Biochemist: The target is a bacterial YCII-related domain-containing protein: MGLQFGPGQQNSRPLFSSKGDRAVKVNTHSQDSANLFVYFYFNRNDPEKIRQIVPAHIKYWKTANPKDYSGGPFRDRTGGLISFAASNLEEATKIILNDPFIQEDLIEQKWIKEWILD

The starting nanobody, numbered sequentially, is: QVQLQESGGGLVEAGGSLRLSCLGSGLFSLLAKVGWFRQAPGKEREFVASITTTGSSTNYADSVKGRFTISRDNAKNTVYLQMSSLKPEDTAVYYCAGERFNSPDVWGQGTQVTVSS

Predicted structure:
């Protein structure tokens, strides 16, 4: 039985654990800065605060500008996908944790996976 | 790996204060947020307060707003809960918990707080 952070416990569901859906394996064992990480997230249902924080979210990623960055919101605006290169999972996680959406507690579900391109 | 250990619980008279500490080890800085929960005998565990990794956002249960303050000291890998104006209904085991990426939340063992009238 999982617990979620945040005020109020009505409508809380266990957070779905991150389970990467894996594409067909395409394998390279390159170790350099070619390590790509994919960050996939859904926002909490707080449209007013999300609208307030979107400019800071955009500015953060523009300023951070990690190597091989790409990203954007999903078509339905319920979340987004961001990818970038980093040396390892710890570095990638630190970059993501500074996102204003995370720091303002506006993320309902999130995952990070290393993505191996071949 | 992350481990959390609470300390600072004890017996205190109503109206008094206590400061709880949650010391993290391992990859503590990778927790998206850290929070306090409490469980009184015969009751469900309930949310008390939380703080995000950089400290920019805090949240409190209504029952503790204005009396409890959550803070963090990243140099010491520690999150604090300053409890003031304690009431007998604050009596509970207090748990520290951290939200991880890709993994279930991590929980400490708990520390008992008893507020006597």
């Amino acid at each position: 039985m999982g617990l979620q952070f945040g005020p109020g416990q009505q409508n809380s569901r266990p957070l779905f654990s991150s389970k990467g859906d894996r594409a067909v394996k395409v394998n390279t064992h390159s170790q350099d800065s070619a390590n790509l990480f994919v960050y996939f997230y859904f926002n909490r249902n707080d449209p007013e605060k999300i609208r307030q924080i979107v400019p800071a979210h955009i500015k953060y990623w523009k300023t951070a500008n990690p190597k091989d960055y790409s990203g954007g919101p999903f078509r339905d605006r319920t979340g987004g996908l961001i990818s970038f290169a980093a040396s390892n999972l710890e570095e990638a996680t630190k970059i993501i944790l500074n996102d204003p959406f995370i720091q303002e507690d506006l993320i309902e579900q999130k995952w990070i996976k290393e993505w191996i391109l071949d | 790996q992350v481990q959390l250990q609470e300390s600072g619980g004890g017996l205190v008279e109503a109206g008094g204060s206590l400061r709880l500490s949650c010391l993290g080890s391992g990859l503590f800085s990778l927790l998206a947020k850290v929070g306090w929960f409490r469980q009184a005998p015969g009751k469900e565990r309930e949310f008390v307060a939380s703080i995000t990794t950089t400290g920019s956002s805090t949240n409190y249960a209504d029952s503790v707003k204005g009396r409890f303050t959550i803070s963090r000291d990243n140099a010491k890998n520690t999150v604090y809960l300053q409890m003031s104006s304690l009431k007998p209904e604050d009596t509970a085991v207090y748990y520290c918990a951290g939200e991880r990426f890709n993994s279930p939340d991590v929980w400490g063992q708990g520390t008992q707080v008893t507020v006597s009238s």

Structural biologist: Every structure and binding outcome here comes from computation, not experiment.

Biochemist: The first step makes S29->I and K33->Y in the binder's CDR1. What happens?

Structural biologist: S29 grazes target L97, while K33 forms a salt bridge with target D105 near the like-charged R44. The pair is predicted to diminish binding sharply. No reliable pose emerges, so blaming the lost salt bridge is only a guess. The starting design remains our template.

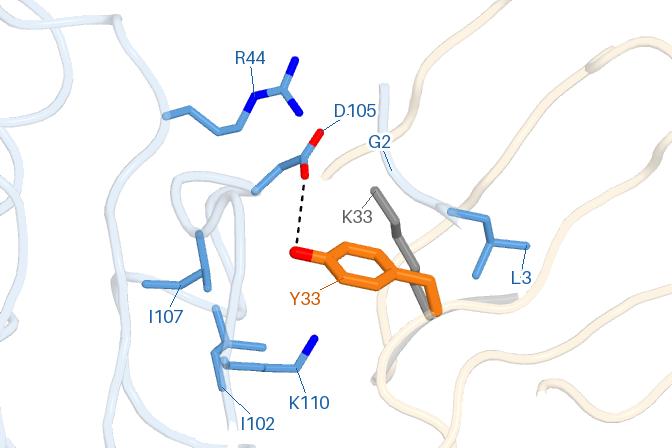
K33->Y is shown with the old side chain gray, the new one orange, and target residues including R44 and D105 blue. The close-ups each come from a single predicted structure, whose polar contacts are dashed; the discussion ignores those that don't recur across predictions.

Biochemist: What about F101->A and N102->S in CDR3?

Structural biologist: F101 nestles among target Y39, T93, I96, L97, K110, W111 and I112, and N102 hydrogen-bonds to that isoleucine's backbone. Predicted binding is greatly diminished. Binder L27 gains contact with target E90, but both smaller replacements only skim the surface, probably sacrificing too much packing along with the hydrogen bond.

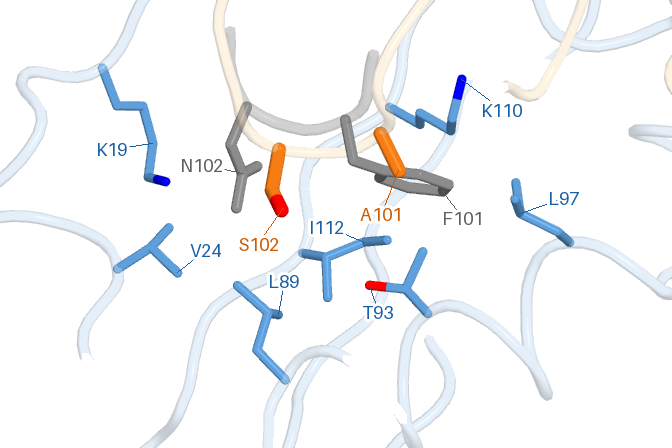
F101->A and N102->S appear with target T93, L97, K110 and I112.

Biochemist: And S50->L with the binder's own D105->F?

Structural biologist: S50, in CDR2, has no persistent partner, and D105, in CDR3, brushes target F5. Binding is predicted to stay about level. The leucine just reaches target D105 and the phenylalanine finds no lasting contact, so apparently neither buries much.

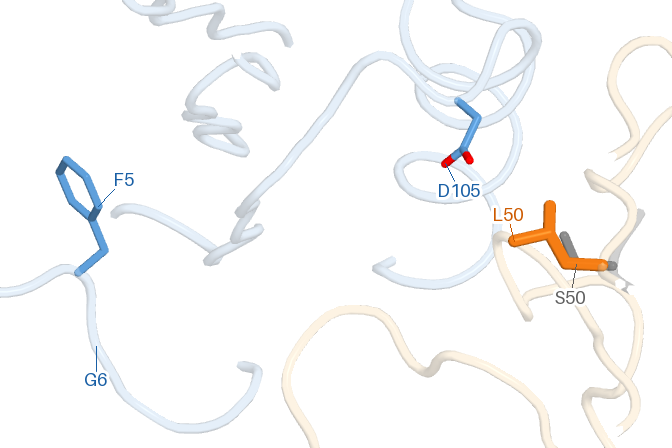
S50->L is drawn with target F5, G6 and D105.

Biochemist: How do L31->E in CDR1 and T54->L in CDR2 fare?

Structural biologist: L31 lightly touches target L97, and T54 hydrogen-bonds to target Q103 through both backbone and side chain. This step is predicted to diminish binding severely. The pose shifts and the side-chain bond disappears, although binder L27 meets target E90. Either the missing hydroxyl or a charge beside the target's leucine could be responsible.

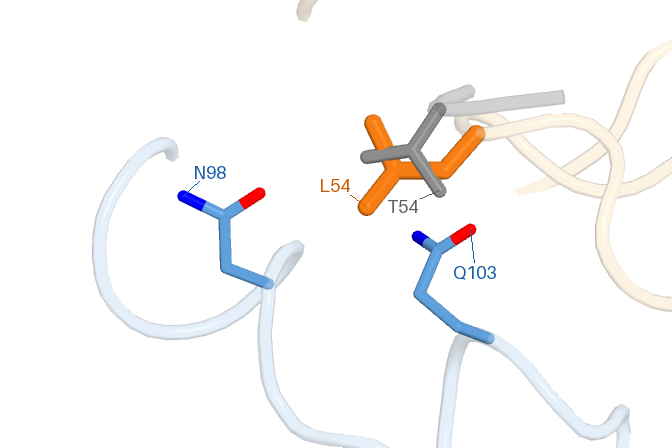
T54->L is shown beside target N98 and Q103.

Biochemist: Binder G98, in CDR3, makes no regular target contact. What does G98->D do?

Structural biologist: It diminishes computed binding drastically, leaving no dependable pose. The contacts don't explain why, though there may be no room for a charged side chain.

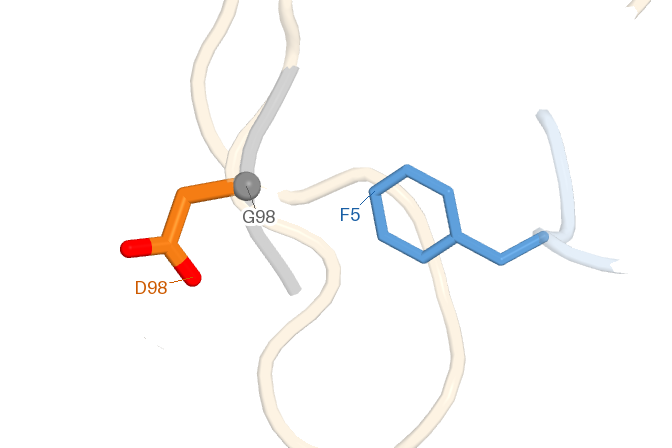
G98->D is overlaid on the earlier design's pose, with target F5.

Biochemist: Next come T54->S and D105->W, where the binder bonds to target Q103 and brushes target F5, respectively.

Structural biologist: Together they are predicted to boost binding, and this becomes the template. The pose shifts, serine keeps both hydrogen bonds to target Q103, and tryptophan has no steady partner. Those contacts don't account for the gain, and neither substitution can take sole credit.

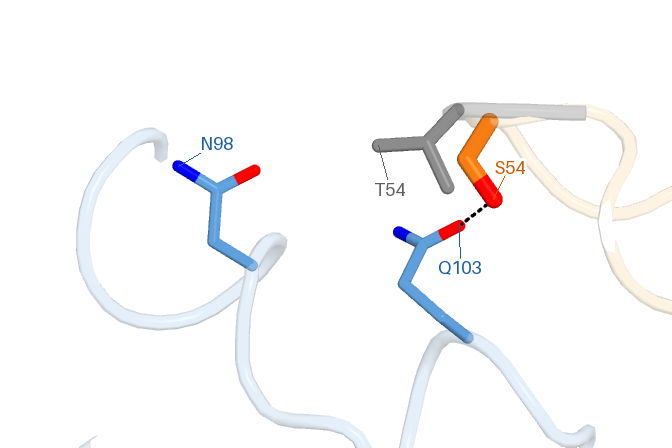
T54->S appears with target N98 and Q103.

Biochemist: Binder L27, in CDR1, just reaches target E90. What about L27->Y?

Structural biologist: Predicted binding hardly moves, so leucine stays. Tyrosine rests against target E90, and binder T53 adds a backbone hydrogen bond to target Q103. Perhaps a ring gains little from covering a charged residue.

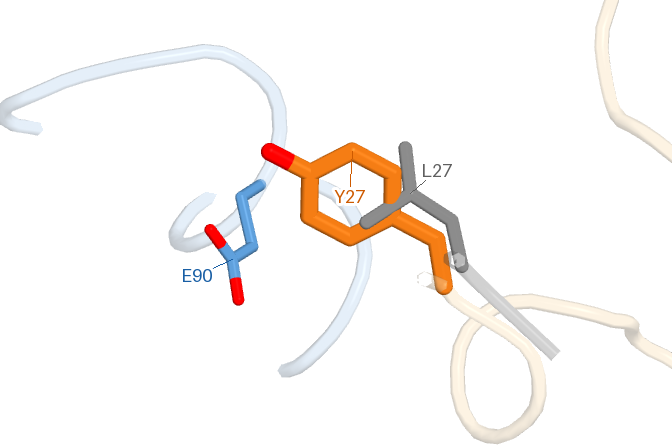
L27->Y is drawn beside target E90.

Biochemist: In CDR2, S56 hydrogen-bonds to the backbone of target Q103. How does S56->Y turn out?

Structural biologist: It is predicted to diminish binding. The ring leans on that glutamine but loses the bond, suggesting that a short, well-placed hydroxyl matters more than bulk here.

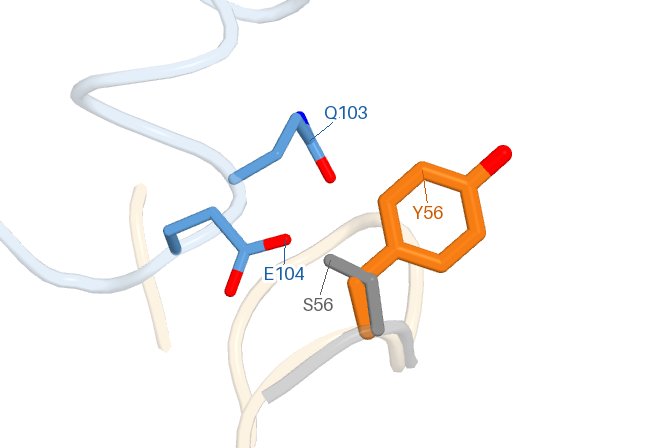
S56->Y is shown with target Q103 and E104.

Biochemist: And T52->S with S57->T, in the same loop?

Structural biologist: T52 bonds to the backbone of target Q103 and packs against both it and target D105, while S57 lies against target E104. Modelled binding is diminished. S52 keeps the bond but loses the aspartate contact, and binder S54 stops packing against the glutamine. T57 adds hydrogen bonds to target E104 and the Q103 backbone, yet the lost packing seems to outweigh them.

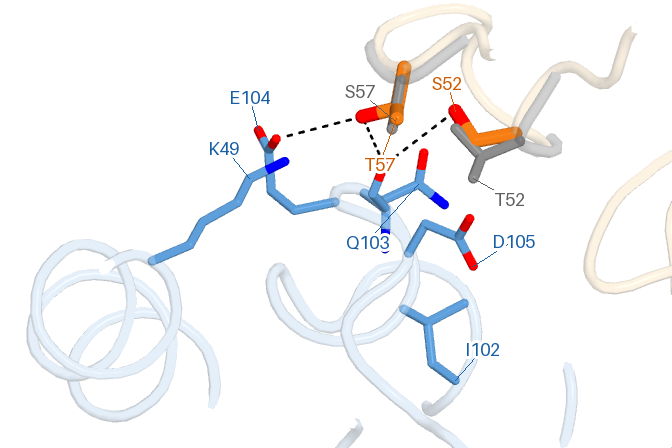
T52->S and S57->T appear with target Q103, E104 and D105.

Biochemist: Binder A32, in CDR1, sits at the fringe of target L97, I102 and K110. What comes of A32->L?

Structural biologist: Binding is expected to be much the same, and the template stands. Leucine packs against all three, and binder S56 bonds to target E104. However, binder F101 loses target L97, so the changes may cancel.

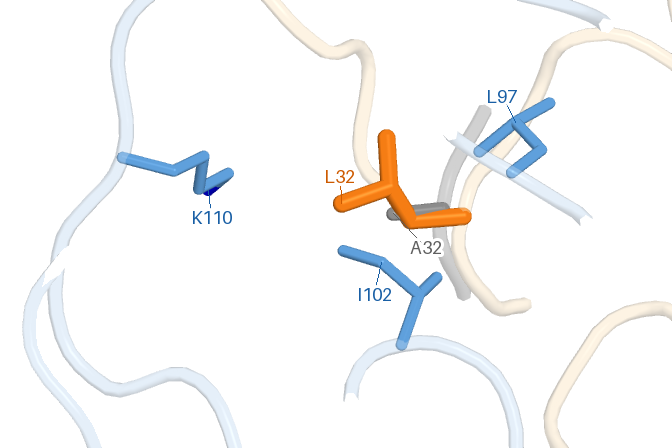
A32->L is drawn with target L97, I102 and K110.

Biochemist: What if that loosely touching alanine takes the substitution A32->N?

Structural biologist: That is predicted to diminish binding. Asparagine meets target L97 and K110 but misses I102, and binder L30 loses target T93. A polar amide probably suits this greasy patch poorly.

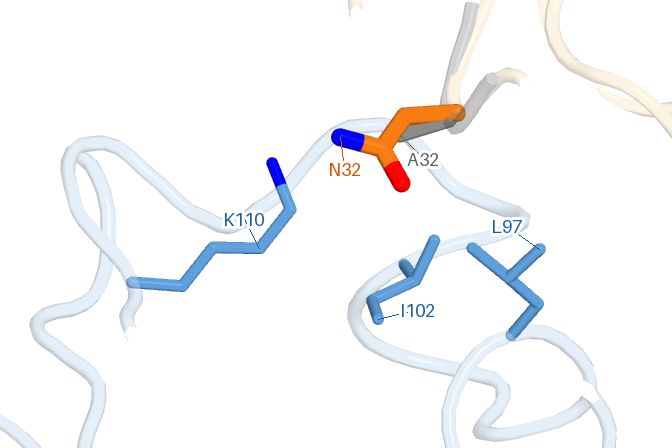
A32->N is shown with target L97, I102 and K110.

Biochemist: And A32->F, facing the same patch?

Structural biologist: Predicted binding gets a boost, making this the template. The ring packs against target T93, L97, I102 and K110, while target L97 gains binder T53 and loses binder F101. A broad nonpolar face likely fills the space more fully than leucine does.

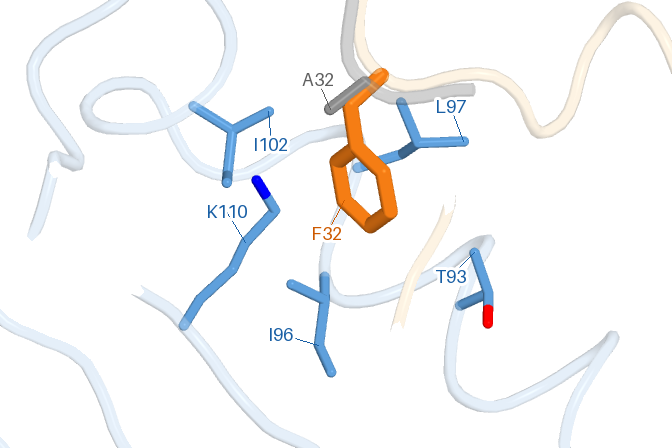
A32->F appears among target T93, I96, L97, I102 and K110.

Biochemist: Back in CDR2, what do T53->N and S54->H do?

Structural biologist: T53 rests on target L97, and both residues hydrogen-bond to target Q103. The pair is predicted to boost binding and joins the template. N53 keeps the leucine contact but loses its bond. H54 retains packing and a backbone bond with target Q103, and now packs against and hydrogen-bonds to target N98. Binder L27 also settles against target E90. Histidine's longer polar reach plausibly helps, though its effect isn't isolated.

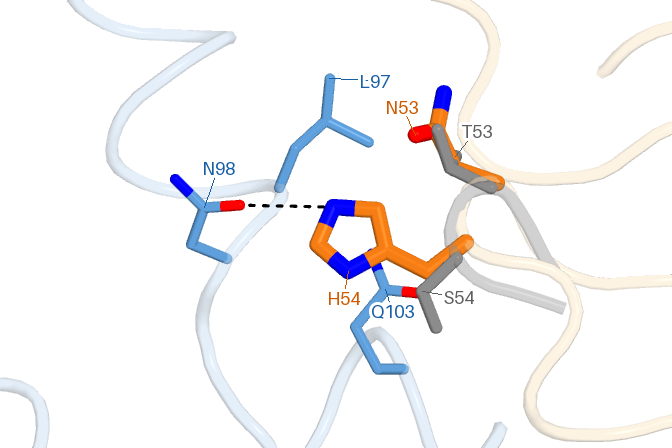
T53->N and S54->H are drawn with target L97, N98 and Q103.

Biochemist: Binder F32 covers target T93, L97, I102 and K110. What about F32->R?

Structural biologist: It is predicted to diminish binding steeply. Arginine makes a salt bridge with target D105, but gives up target T93 and approaches the positive K110, while packing elsewhere rearranges. Repulsion and a charge against nonpolar residues probably cost more than the bridge returns.

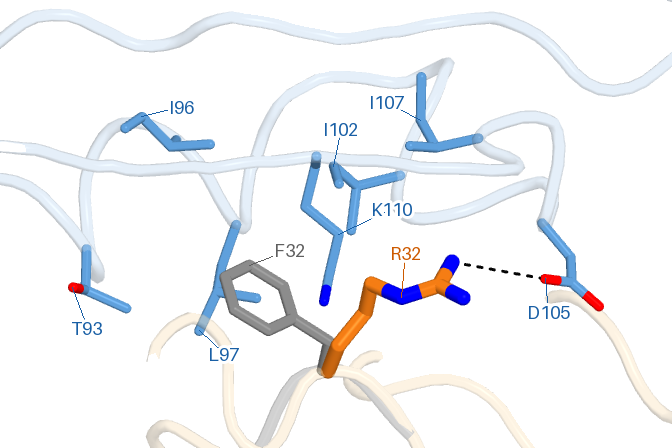
F32->R is shown with target T93, L97, I102, D105 and K110.

Biochemist: How about T52->I, where the binder's threonine bonds to the target's Q103 backbone and touches its D105?

Structural biologist: Computed binding is diminished. Isoleucine keeps the packing but cannot make the bond, while binder H54 trades target N98 for L97, which binder N53 loses. The hydroxyl may hold this loop in position.

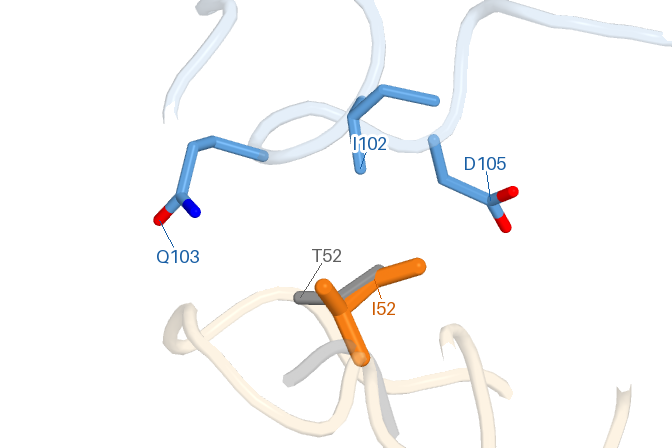
T52->I appears with target I102, Q103 and D105.

Biochemist: What happens with L27->F and F101->A?

Structural biologist: L27 lies against target E90, and F101 against target Y39, T93, I96, K110, W111 and I112. Binding is predicted to be roughly unchanged, so the template stays. F27 keeps the glutamate contact and A101 only grazes the surface, but binder F32 extends onto target I96 and I112. That ring may compensate, although this step also retains binder N102, unlike the earlier one with F101->A.

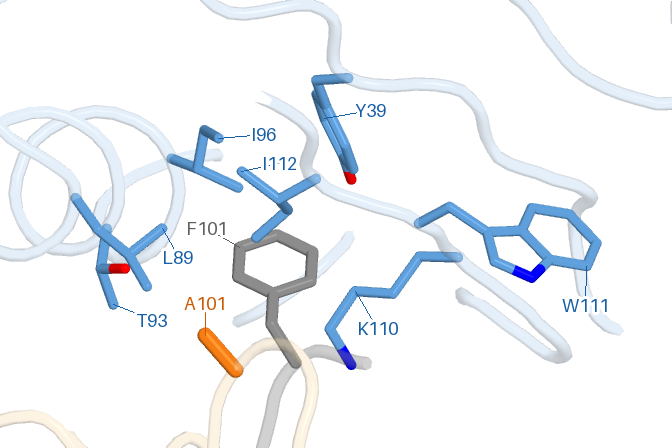
F101->A is drawn with target Y39, T93, I96, K110, W111 and I112.

Biochemist: Which design is best overall?

Structural biologist: The one carrying A32->F, T53->N, T54->H and D105->W, which together are predicted to boost binding greatly over the start: QVQLQESGGGLVEAGGSLRLSCLGSGLFSLLFKVGWFRQAPGKEREFVASITNHGSSTNYADSVKGRFTISRDNAKNTVYLQMSSLKPEDTAVYYCAGERFNSPWVWGQGTQVTVSS

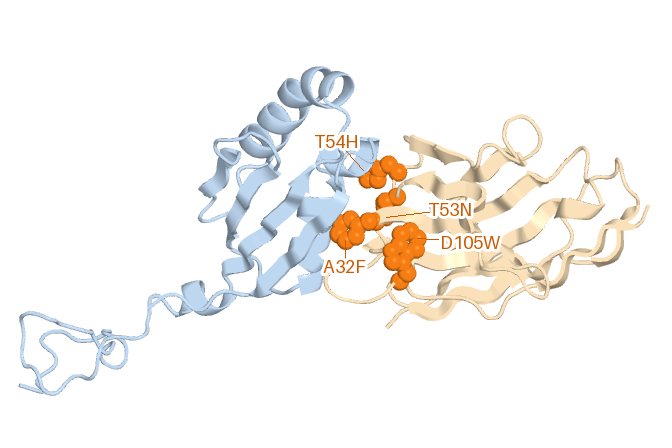
The final complex has the target pale blue, the binder pale orange, and side chains that differ from the start as orange spheres.

Biochemist: So what does this target want from a binder?

Structural biologist: The predictions favor nonpolar packing bordered by well-placed polar groups. An aromatic ring at binder position 32 covers the target's T93, L97 and I102 patch, with binder F101 alongside, though that second ring seems less essential once the first is present. Around target Q103, they favor threonine at binder position 52, serine at 56 and a hydrogen-bonding side chain at 54, best seen as H54 paired with N53.

The best design also keeps binder L27 and L30 against target E90, binder K33 and N59 with target D105, binder E99 with target K110, and binder N102 on the target's I112 backbone, though their individual worth is unresolved. The predictions argue against polar or charged residues at binder position 32, aspartate at 98, and trading CDR2's small hydroxyl-bearing side chains for hydrophobic bulk.